The target was a nucleotidyltransferase domain-containing protein from Bacteroidales, possibly a single domain of it, and the binder was a 123-residue nanobody.

Target sequence: MDRRTLTRDEALELVRKYKRVISARFDVEPKVMMFGSYSKGYANPDSDIDVAVIVPTYGDSKFEISKKLWRDVREVSFLIEPVLMAEDRQSPLYHDVMRTGVAV

Starting nanobody: QVQLVETGGGLVQAGGSLRLSCAASGSTSGIVRTGWFRQAPGKEREFVATIVWIVGLTYYADSVKGRFTISRDNGKNMVYLQMHSLKPEDTAIYYCAAKSVDISITGRRTRYWGQGTQVTVSS

Structure prediction before any mutation:
Amino acid sequence: MDRRTLTRDEALELVRKYKRVISARFDVEPKVMMFGSYSKGYANPDSDIDVAVIVPTYGDSKFEISKKLWRDVREVSFLIEPVLMAEDRQSPLYHDVMRTGVAV
Amino acid sequence: QVQLVETGGGLVQAGGSLRLSCAASGSTSGIVRTGWFRQAPGKEREFVATIVWIVGLTYYADSVKGRFTISRDNGKNMVYLQMHSLKPEDTAIYYCAAKSVDISITGRRTRYWGQGTQVTVSS
């Protein structure tokens, strides 16, 4: 019956592994940041591990890159929810991630 | 806002089958993934299965792998949990859950839950 919340360090280790897995897809290593409840300290057993994958630009390829990022989740943990972001298209979420997220 | 309604629960003998359905309505364009969780009396809610809408990838808890199949109807906002080889240990309230992203400028992420449907497996 016992299902527990990962510790913040356990979640970060999964995010580091995810960064290693996805980095092969990019010529320049992306910035990878954990955000959301694990970053802010209120995770519970139902929480996903929210992961920002930040590139300089994705041009018209956001959908195709995002699909590959989702496929790579299975190599690490289905708790991971990847979110592709670009520095040339900064959103309110991008700014929240930069303010409150944890870089790996 | 997203509303989720589960149907298909009921009483079934061990070894039997049931198909649960989850209908999503409201602001569904932002849904990233939908899944099923379950909660037996006196136990914490546990993950059962999930499907990622963009790519159709599925994931299962070890306890149900090989017996349960999650699927999505591409033409509808419907997600199904086909359950086979049911055991008394599968008895629980089954909840549909969805994680949605506000596709406006906020990008806010919200998890929505249905009210649940009872599955009872008798020996």

The site combined a helical face bearing Phe63, Lys67, Trp70, Arg71 and Arg74, a loop carrying Phe78, and an acidic patch of Asp46, Asp48, Asp50 and Glu81. The nanobody's CDR2 lay along the helix, CDR3 faced the acids, and Arg33 of CDR1 spanned the two. Numbering is sequential along each chain, with no antibody scheme applied. All structures and effects on binding here are a model's estimates, and none was measured.

The first variant, K99H, changed a CDR3 lysine that formed salt bridges with the target's Asp48, Asp50 and Glu81. The predicted result was weaker binding. His99 hydrogen-bonded to Asp48 and Glu81 but no longer reached Asp50, and the binder's Arg109 came away from target Phe35. A shorter, mostly neutral side chain was probably a poor match for clustered carboxylates.

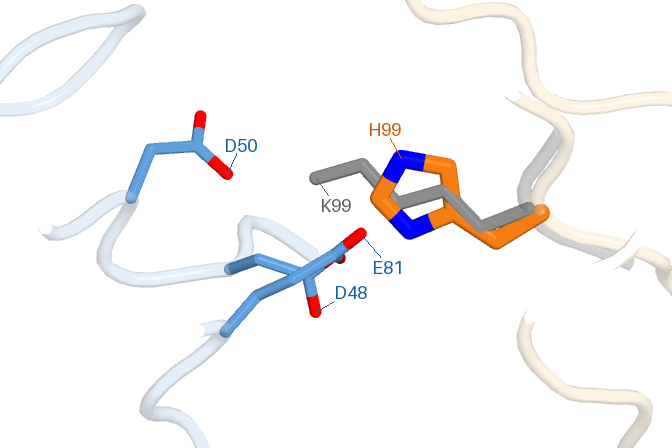
K99H beside target Asp48, Asp50 and Glu81, with the old side chain gray, the new one orange and target residues blue. These views use one predicted model apiece and draw its polar contacts as dashes; only those that persist from model to model count as bonds in the text.

K99G/G107H removed the same lysine and replaced a CDR3 glycine that grazed target Leu93. Judged against the starting design, the computed effect was a reduction in binding. The model could not place this variant reliably. Losing the charge at 99 was a plausible cause, though His107 may have contributed.

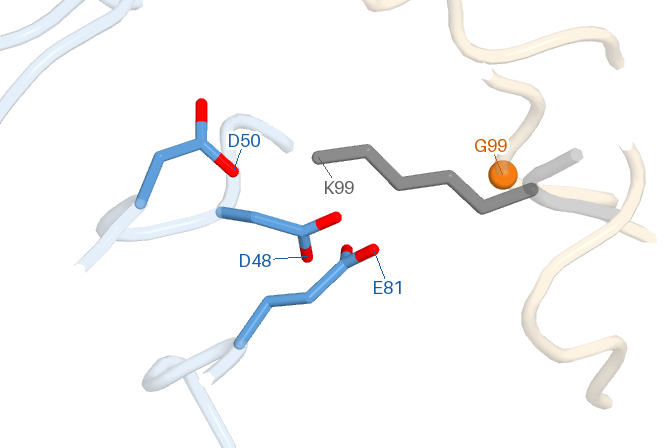
K99G with target Asp48, Asp50 and Glu81.

V55T/R109K altered a CDR2 valine resting on target Lys67 and a CDR3 arginine that lay against Phe35 and paired with Asp50 and Glu81. Engagement was predicted to be impaired. No dependable pose emerged, so the cost could not be divided between a more polar residue at 55 and a shorter cation at 109.

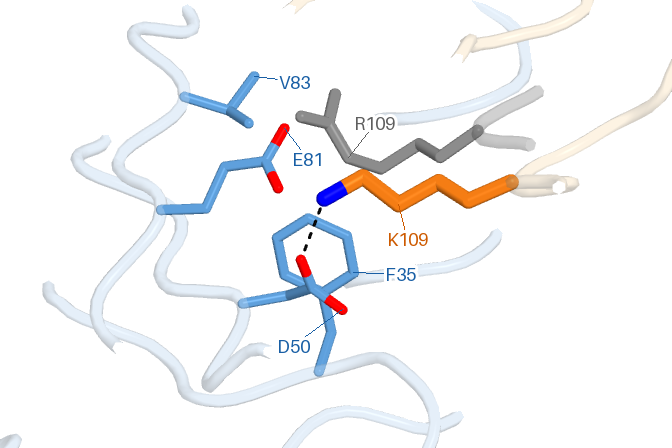
R109K with target Phe35, Asp50, Glu81 and Val83.

T106V/R109G took that arginine away altogether and changed a CDR3 threonine at the fringe of target Pro92 and Leu93. The modelled result was a loss of affinity. Val106 settled against Pro92 and Asp96, and the binder's Ile103 met Leu93, but Gly109 made no lasting contact. The added packing apparently did not repay the missing salt bridges.

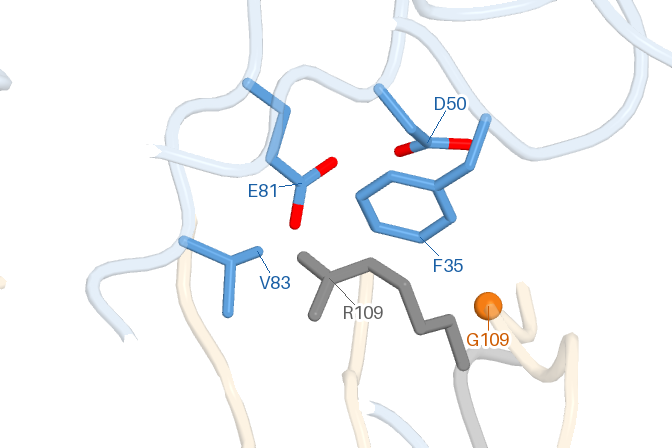
R109G with target Phe35, Asp50, Glu81 and Val83.

R111N replaced another CDR3 arginine, this one paired with target Asp48. Its predicted effect on binding was negative. The binder's placement became uncertain, suggesting that a short, neutral amide could not stand in for a long cation at the acidic patch.

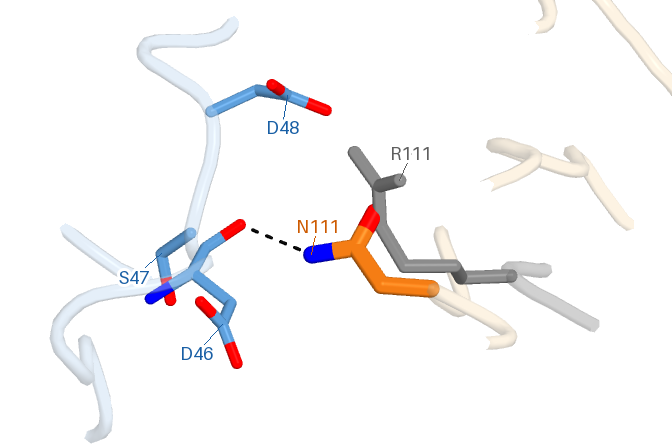
R111N with target Asp46, Ser47 and Asp48.

V52T changed a CDR2 valine that sat against target Trp70. Engagement was expected to be severely impaired, and the model found no convincing pose. Threonine is nearly the same shape as valine, so the likely problem was a hydroxyl where a methyl had met the indole ring.

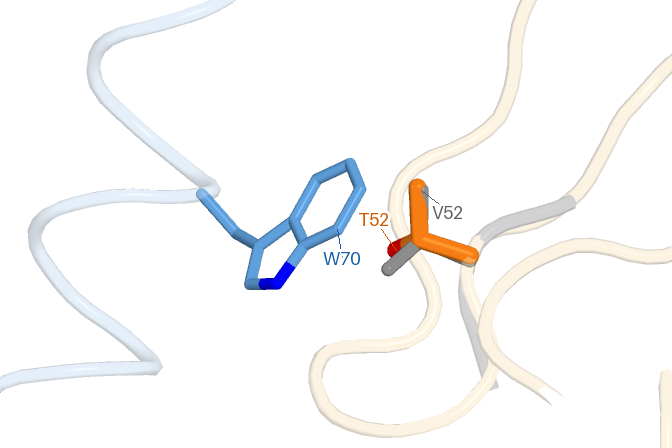
V52T with target Trp70.

V32I/K99R lengthened a CDR1 valine that only brushed target Glu81 and exchanged the lysine in the acidic patch for arginine. The predicted result was improved binding, and this became the best design so far. Ile32 packed against Trp70 and Glu81, while Arg99 kept the salt bridges to Asp48, Asp50 and Glu81. Elsewhere, the binder's Arg33 paired with Glu81, the Thr58 backbone hydrogen-bonded to Arg74, and Tyr59 bonded to the Trp70 backbone. Fuller packing and a broader charged group could both have helped.

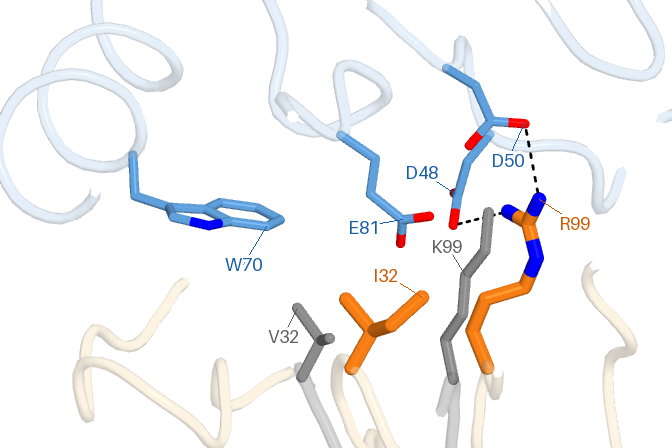
V32I/K99R with target Asp48, Asp50, Trp70 and Glu81.

I54F/V55N acted on CDR2, where Ile54 now just skimmed target Phe63 and Val55 touched Phe63, Lys67 and Trp70. Against the best design so far, the computed effect was about neutral, and the pair was not kept. Phe54 reached Ser66 and Trp70, Asn55 retained only Lys67, and the binder's Arg109 lost Asp50. The new ring may have made up for the packing surrendered next door.

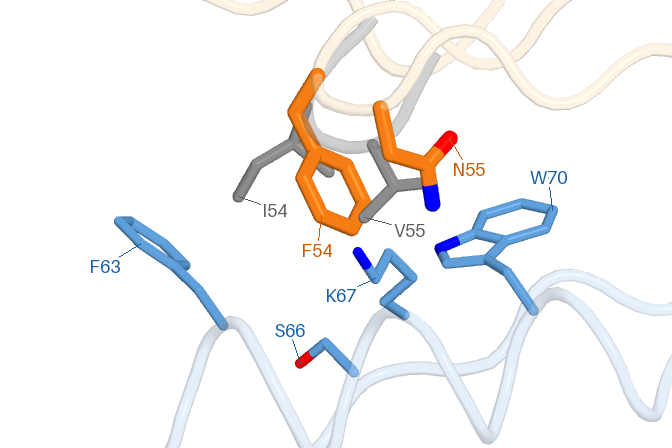
I54F/V55N with target Phe63, Ser66, Lys67 and Trp70.

T58P/R111S changed the CDR2 threonine whose backbone bonded to target Arg74, along with Arg111, which here bonded to the Asp46 backbone. Engagement was predicted to weaken. Neither new residue held a steady contact, the binder's Val55 and Leu57 left Trp70, and Arg33 lost Glu81. Proline restricts the backbone and serine lacks both reach and charge, so either could have been responsible.

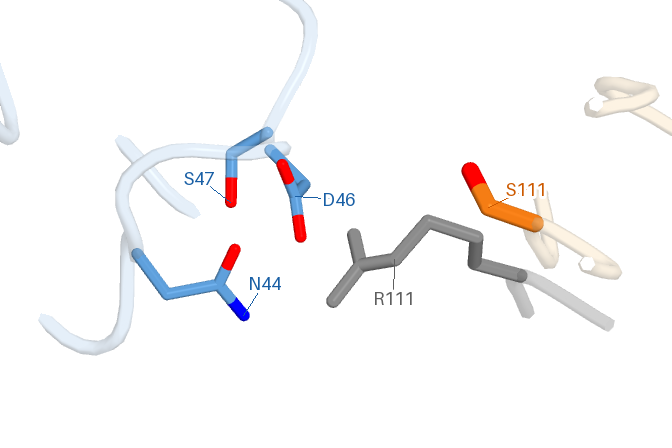
R111S with target Asn44, Asp46 and Ser47.

L57I moved the branch point of a CDR2 side chain lying on target Trp70 and Arg71. The modelled result was stronger binding, and the mutation was carried forward. Ile57 kept both neighbors and added Lys67. Its shape presumably fitted better among the indole and the aliphatic stems of the helix's basic residues.

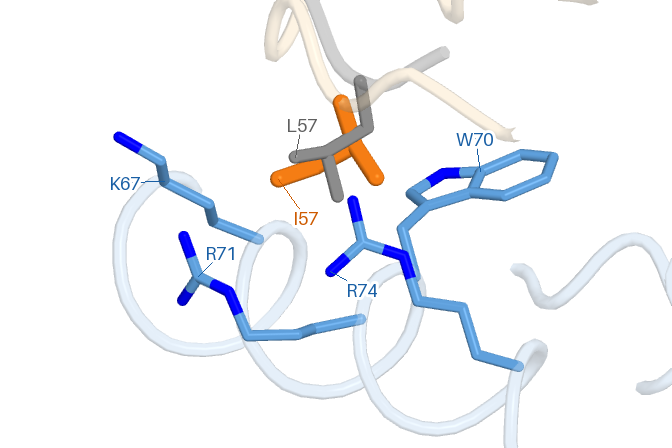
L57I with target Lys67, Trp70, Arg71 and Arg74.

R99K restored the original lysine where arginine had been bridging target Asp48, Asp50 and Glu81. The predicted effect, relative to the best design so far, was reduced binding. Lys99 held Asp48 and Glu81 but not Asp50, which the binder's Arg109 also released, and Thr106 left Leu93. This isolated a benefit of arginine at 99, probably because its guanidinium spans neighboring carboxylates more readily.

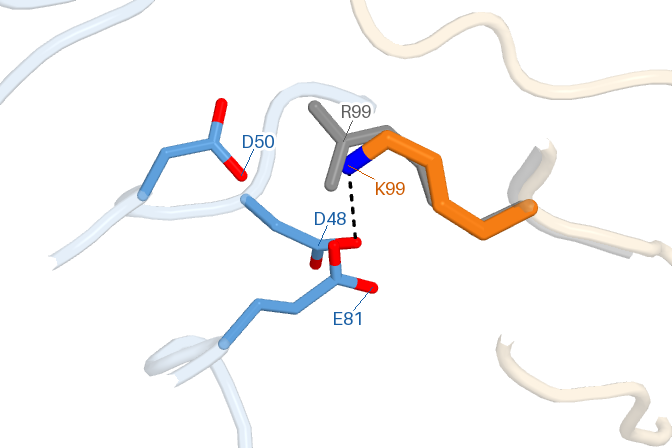
R99K with target Asp48, Asp50 and Glu81.

I32L put an isomer in place of the CDR1 isoleucine touching target Trp70 and Glu81. Engagement was expected to suffer. Leu32 stayed on Glu81 but missed Trp70, suggesting that shape mattered here as well as hydrophobicity.

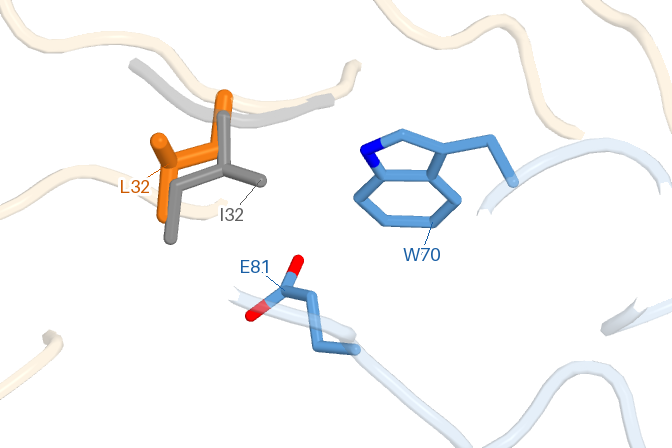
I32L with target Trp70 and Glu81.

G107S added a small polar side chain to CDR3, in loose contact with target Phe35, Leu93 and Asp96. The prediction was essentially unchanged binding, and glycine stayed. Ser107 hydrogen-bonded to Asp96, but the binder's Thr106 lost Pro92 and Leu93, and Arg109 lost its salt bridge to Glu81. The gains and losses seemed to cancel.

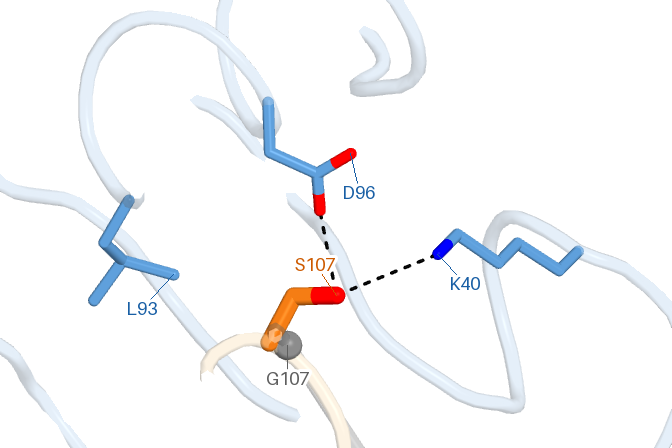
G107S with target Lys40, Leu93 and Asp96.

S100A/R108K changed a CDR3 serine with no stable target contact and an arginine that grazed target Tyr42. The computed effect on binding was roughly neutral, and neither mutation was retained. Ala100 remained clear of the target and Lys108 was just as marginal, as one would expect of peripheral positions.

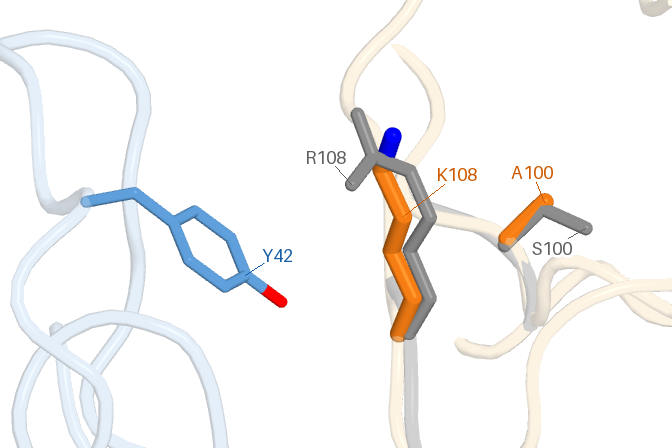
S100A/R108K with target Tyr42.

R33I/V52A shortened the valine on target Trp70 and replaced the CDR1 arginine that paired with Asp48 and Glu81, lay against Trp70 and bonded to the Phe78 backbone. Engagement was predicted to deteriorate sharply. There was no trustworthy pose to inspect. Isoleucine could not supply the arginine's polar bonds and alanine offered the indole less surface, but their shares of the damage were unknown.

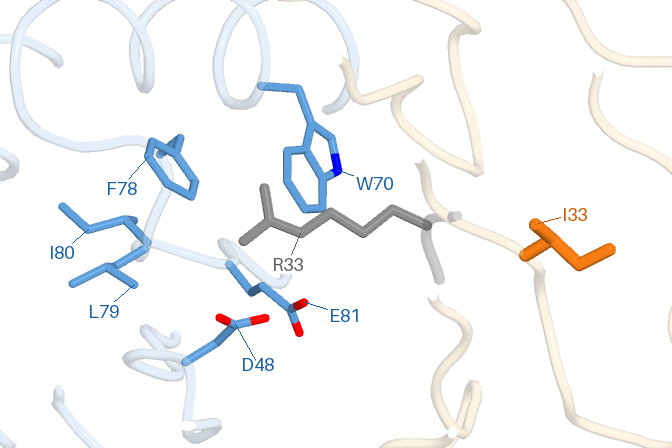
R33I, with the variant overlaid on the earlier design's pose, near target Asp48, Trp70, Phe78 and Glu81.

V55F/R111K enlarged the CDR2 valine on target Phe63, Lys67 and Trp70 and swapped the arginine bound to Asp48 and the Asp46 backbone. The predicted result was a gain in binding, making this the best design so far. Phe55 kept the valine's partners and added Ser66, while Lys111 preserved the arginine's interactions. The binder's Arg33 traded its Glu81 salt bridge for a bond to the Ile80 backbone, and framework Arg45 made a backbone hydrogen bond to Arg3, although Thr106 left Leu93 and Arg109 left Phe35. Broader coverage of the helix was an attractive explanation, but neither mutation was tested alone.

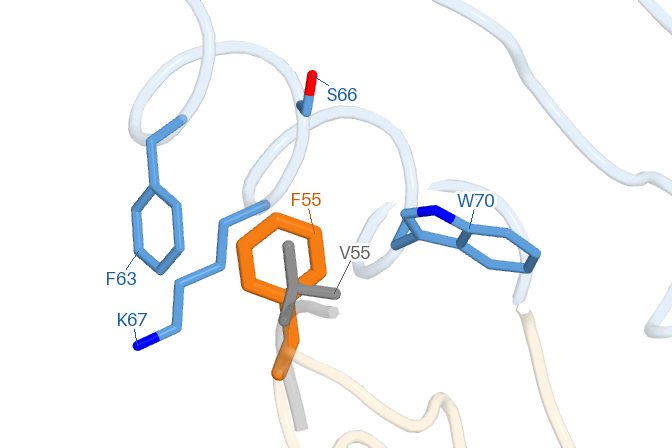
V55F with target Phe63, Ser66, Lys67 and Trp70.

I105L changed a CDR3 residue that made no consistent contact with the target. Against the best design so far, the modelled effect was negligible, and isoleucine stayed. Leu105 was equally uninvolved, and the binder's Arg33 regained Glu81 without evident benefit.

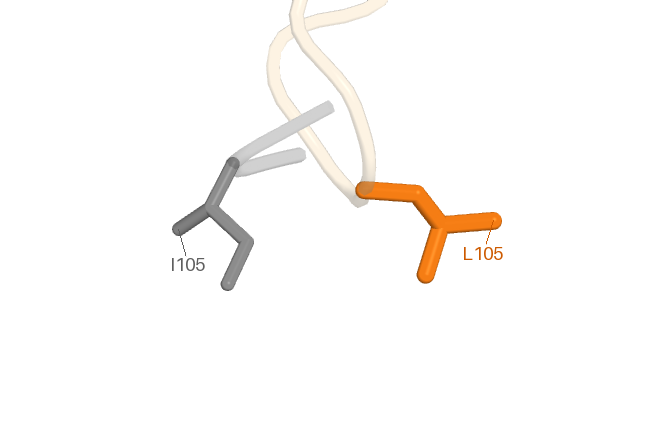
I105L, with the old binder overlaid on the new pose and no target residue near enough to draw.

I32P put proline in place of the CDR1 isoleucine on target Trp70 and Glu81. Engagement was expected to be poorer. Pro32 touched only Glu81, while the binder's Arg33 and Arg109 gained salt bridges to Glu81 and Asp50, respectively. As with leucine, losing Trp70 was the likely cost, and the extra ion pairs did not offset it.

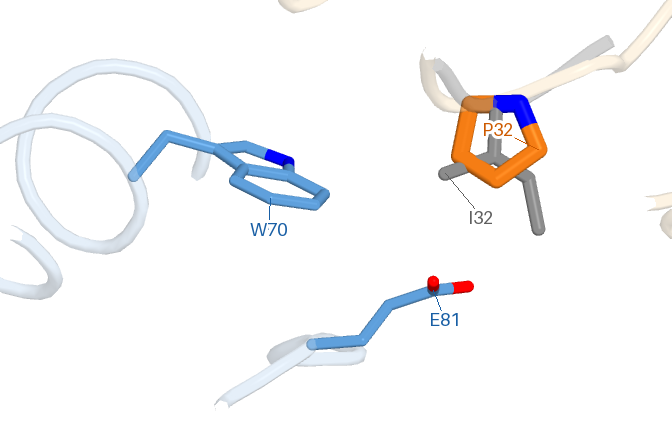
I32P with target Trp70 and Glu81.

V52W/Y59I enlarged the valine on target Trp70 and replaced the CDR2 tyrosine that bonded to the Trp70 backbone and covered Val73, Arg74 and Phe78. The predicted result was a large loss of binding. Trp52 still touched Trp70, but Ile59 retained only Val73 and Arg74. Framework Phe37 picked up Phe78, while Ile32 lost Trp70, Arg33 lost the Ile80 backbone and Arg45 lost Arg3. Crowding at 52, the absent tyrosine, or both may have shifted the binder.

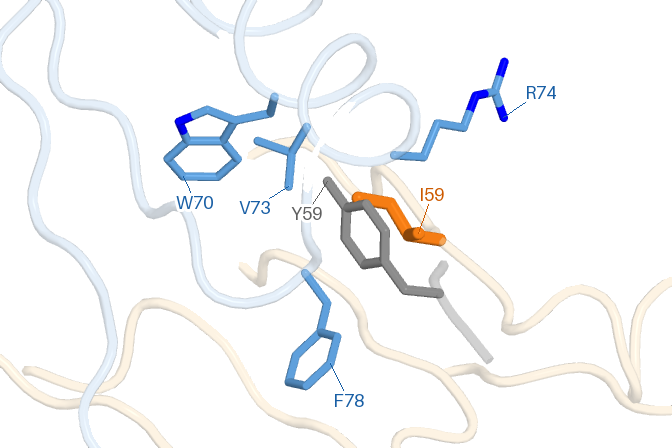
Y59I with target Trp70, Val73, Arg74 and Phe78.

The best design overall carried V32I/V55F/L57I/K99R/R111K. It was predicted to bind far better than the starting nanobody, with a confidently modelled interface.

Final nanobody: QVQLVETGGGLVQAGGSLRLSCAASGSTSGIIRTGWFRQAPGKEREFVATIVWIFGITYYADSVKGRFTISRDNGKNMVYLQMHSLKPEDTAIYYCAARSVDISITGRRTKYWGQGTQVTVSS

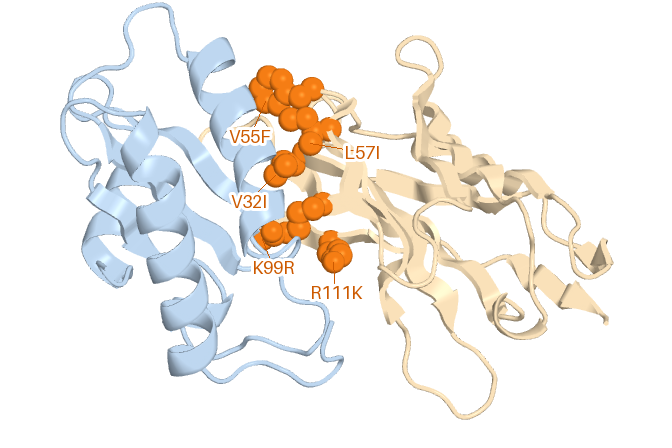
The final complex, with the target pale blue, the binder pale orange and side chains that differ from the start as orange spheres.

Taken together, the predictions favored a close nonpolar fit around the target's Trp70 and its helix. On the binder, that meant isoleucine at 32 and 57, valine at 52 and, in the best design, phenylalanine at 55. Tyr59 added both a ring against Phe78 and a hydrogen bond to the Trp70 backbone. For the acidic patch, the predictions favored long cations: arginine over lysine at 99, arginine retained at 33 and 109, and lysine or arginine at 111, although the evidence for 33, 59 and 109 came only from paired mutations.

They argued against neutral or short residues facing the acids, a hydroxyl at 52, and leucine or proline at 32. Variants that shrank or enlarged residue 52, or put proline at 58, also fared badly, each alongside a second mutation. Modest changes at 100, 105, 107 and 108 made little predicted difference, so the positions that mattered most were those covering Trp70 and pairing with Asp48, Asp50 and Glu81.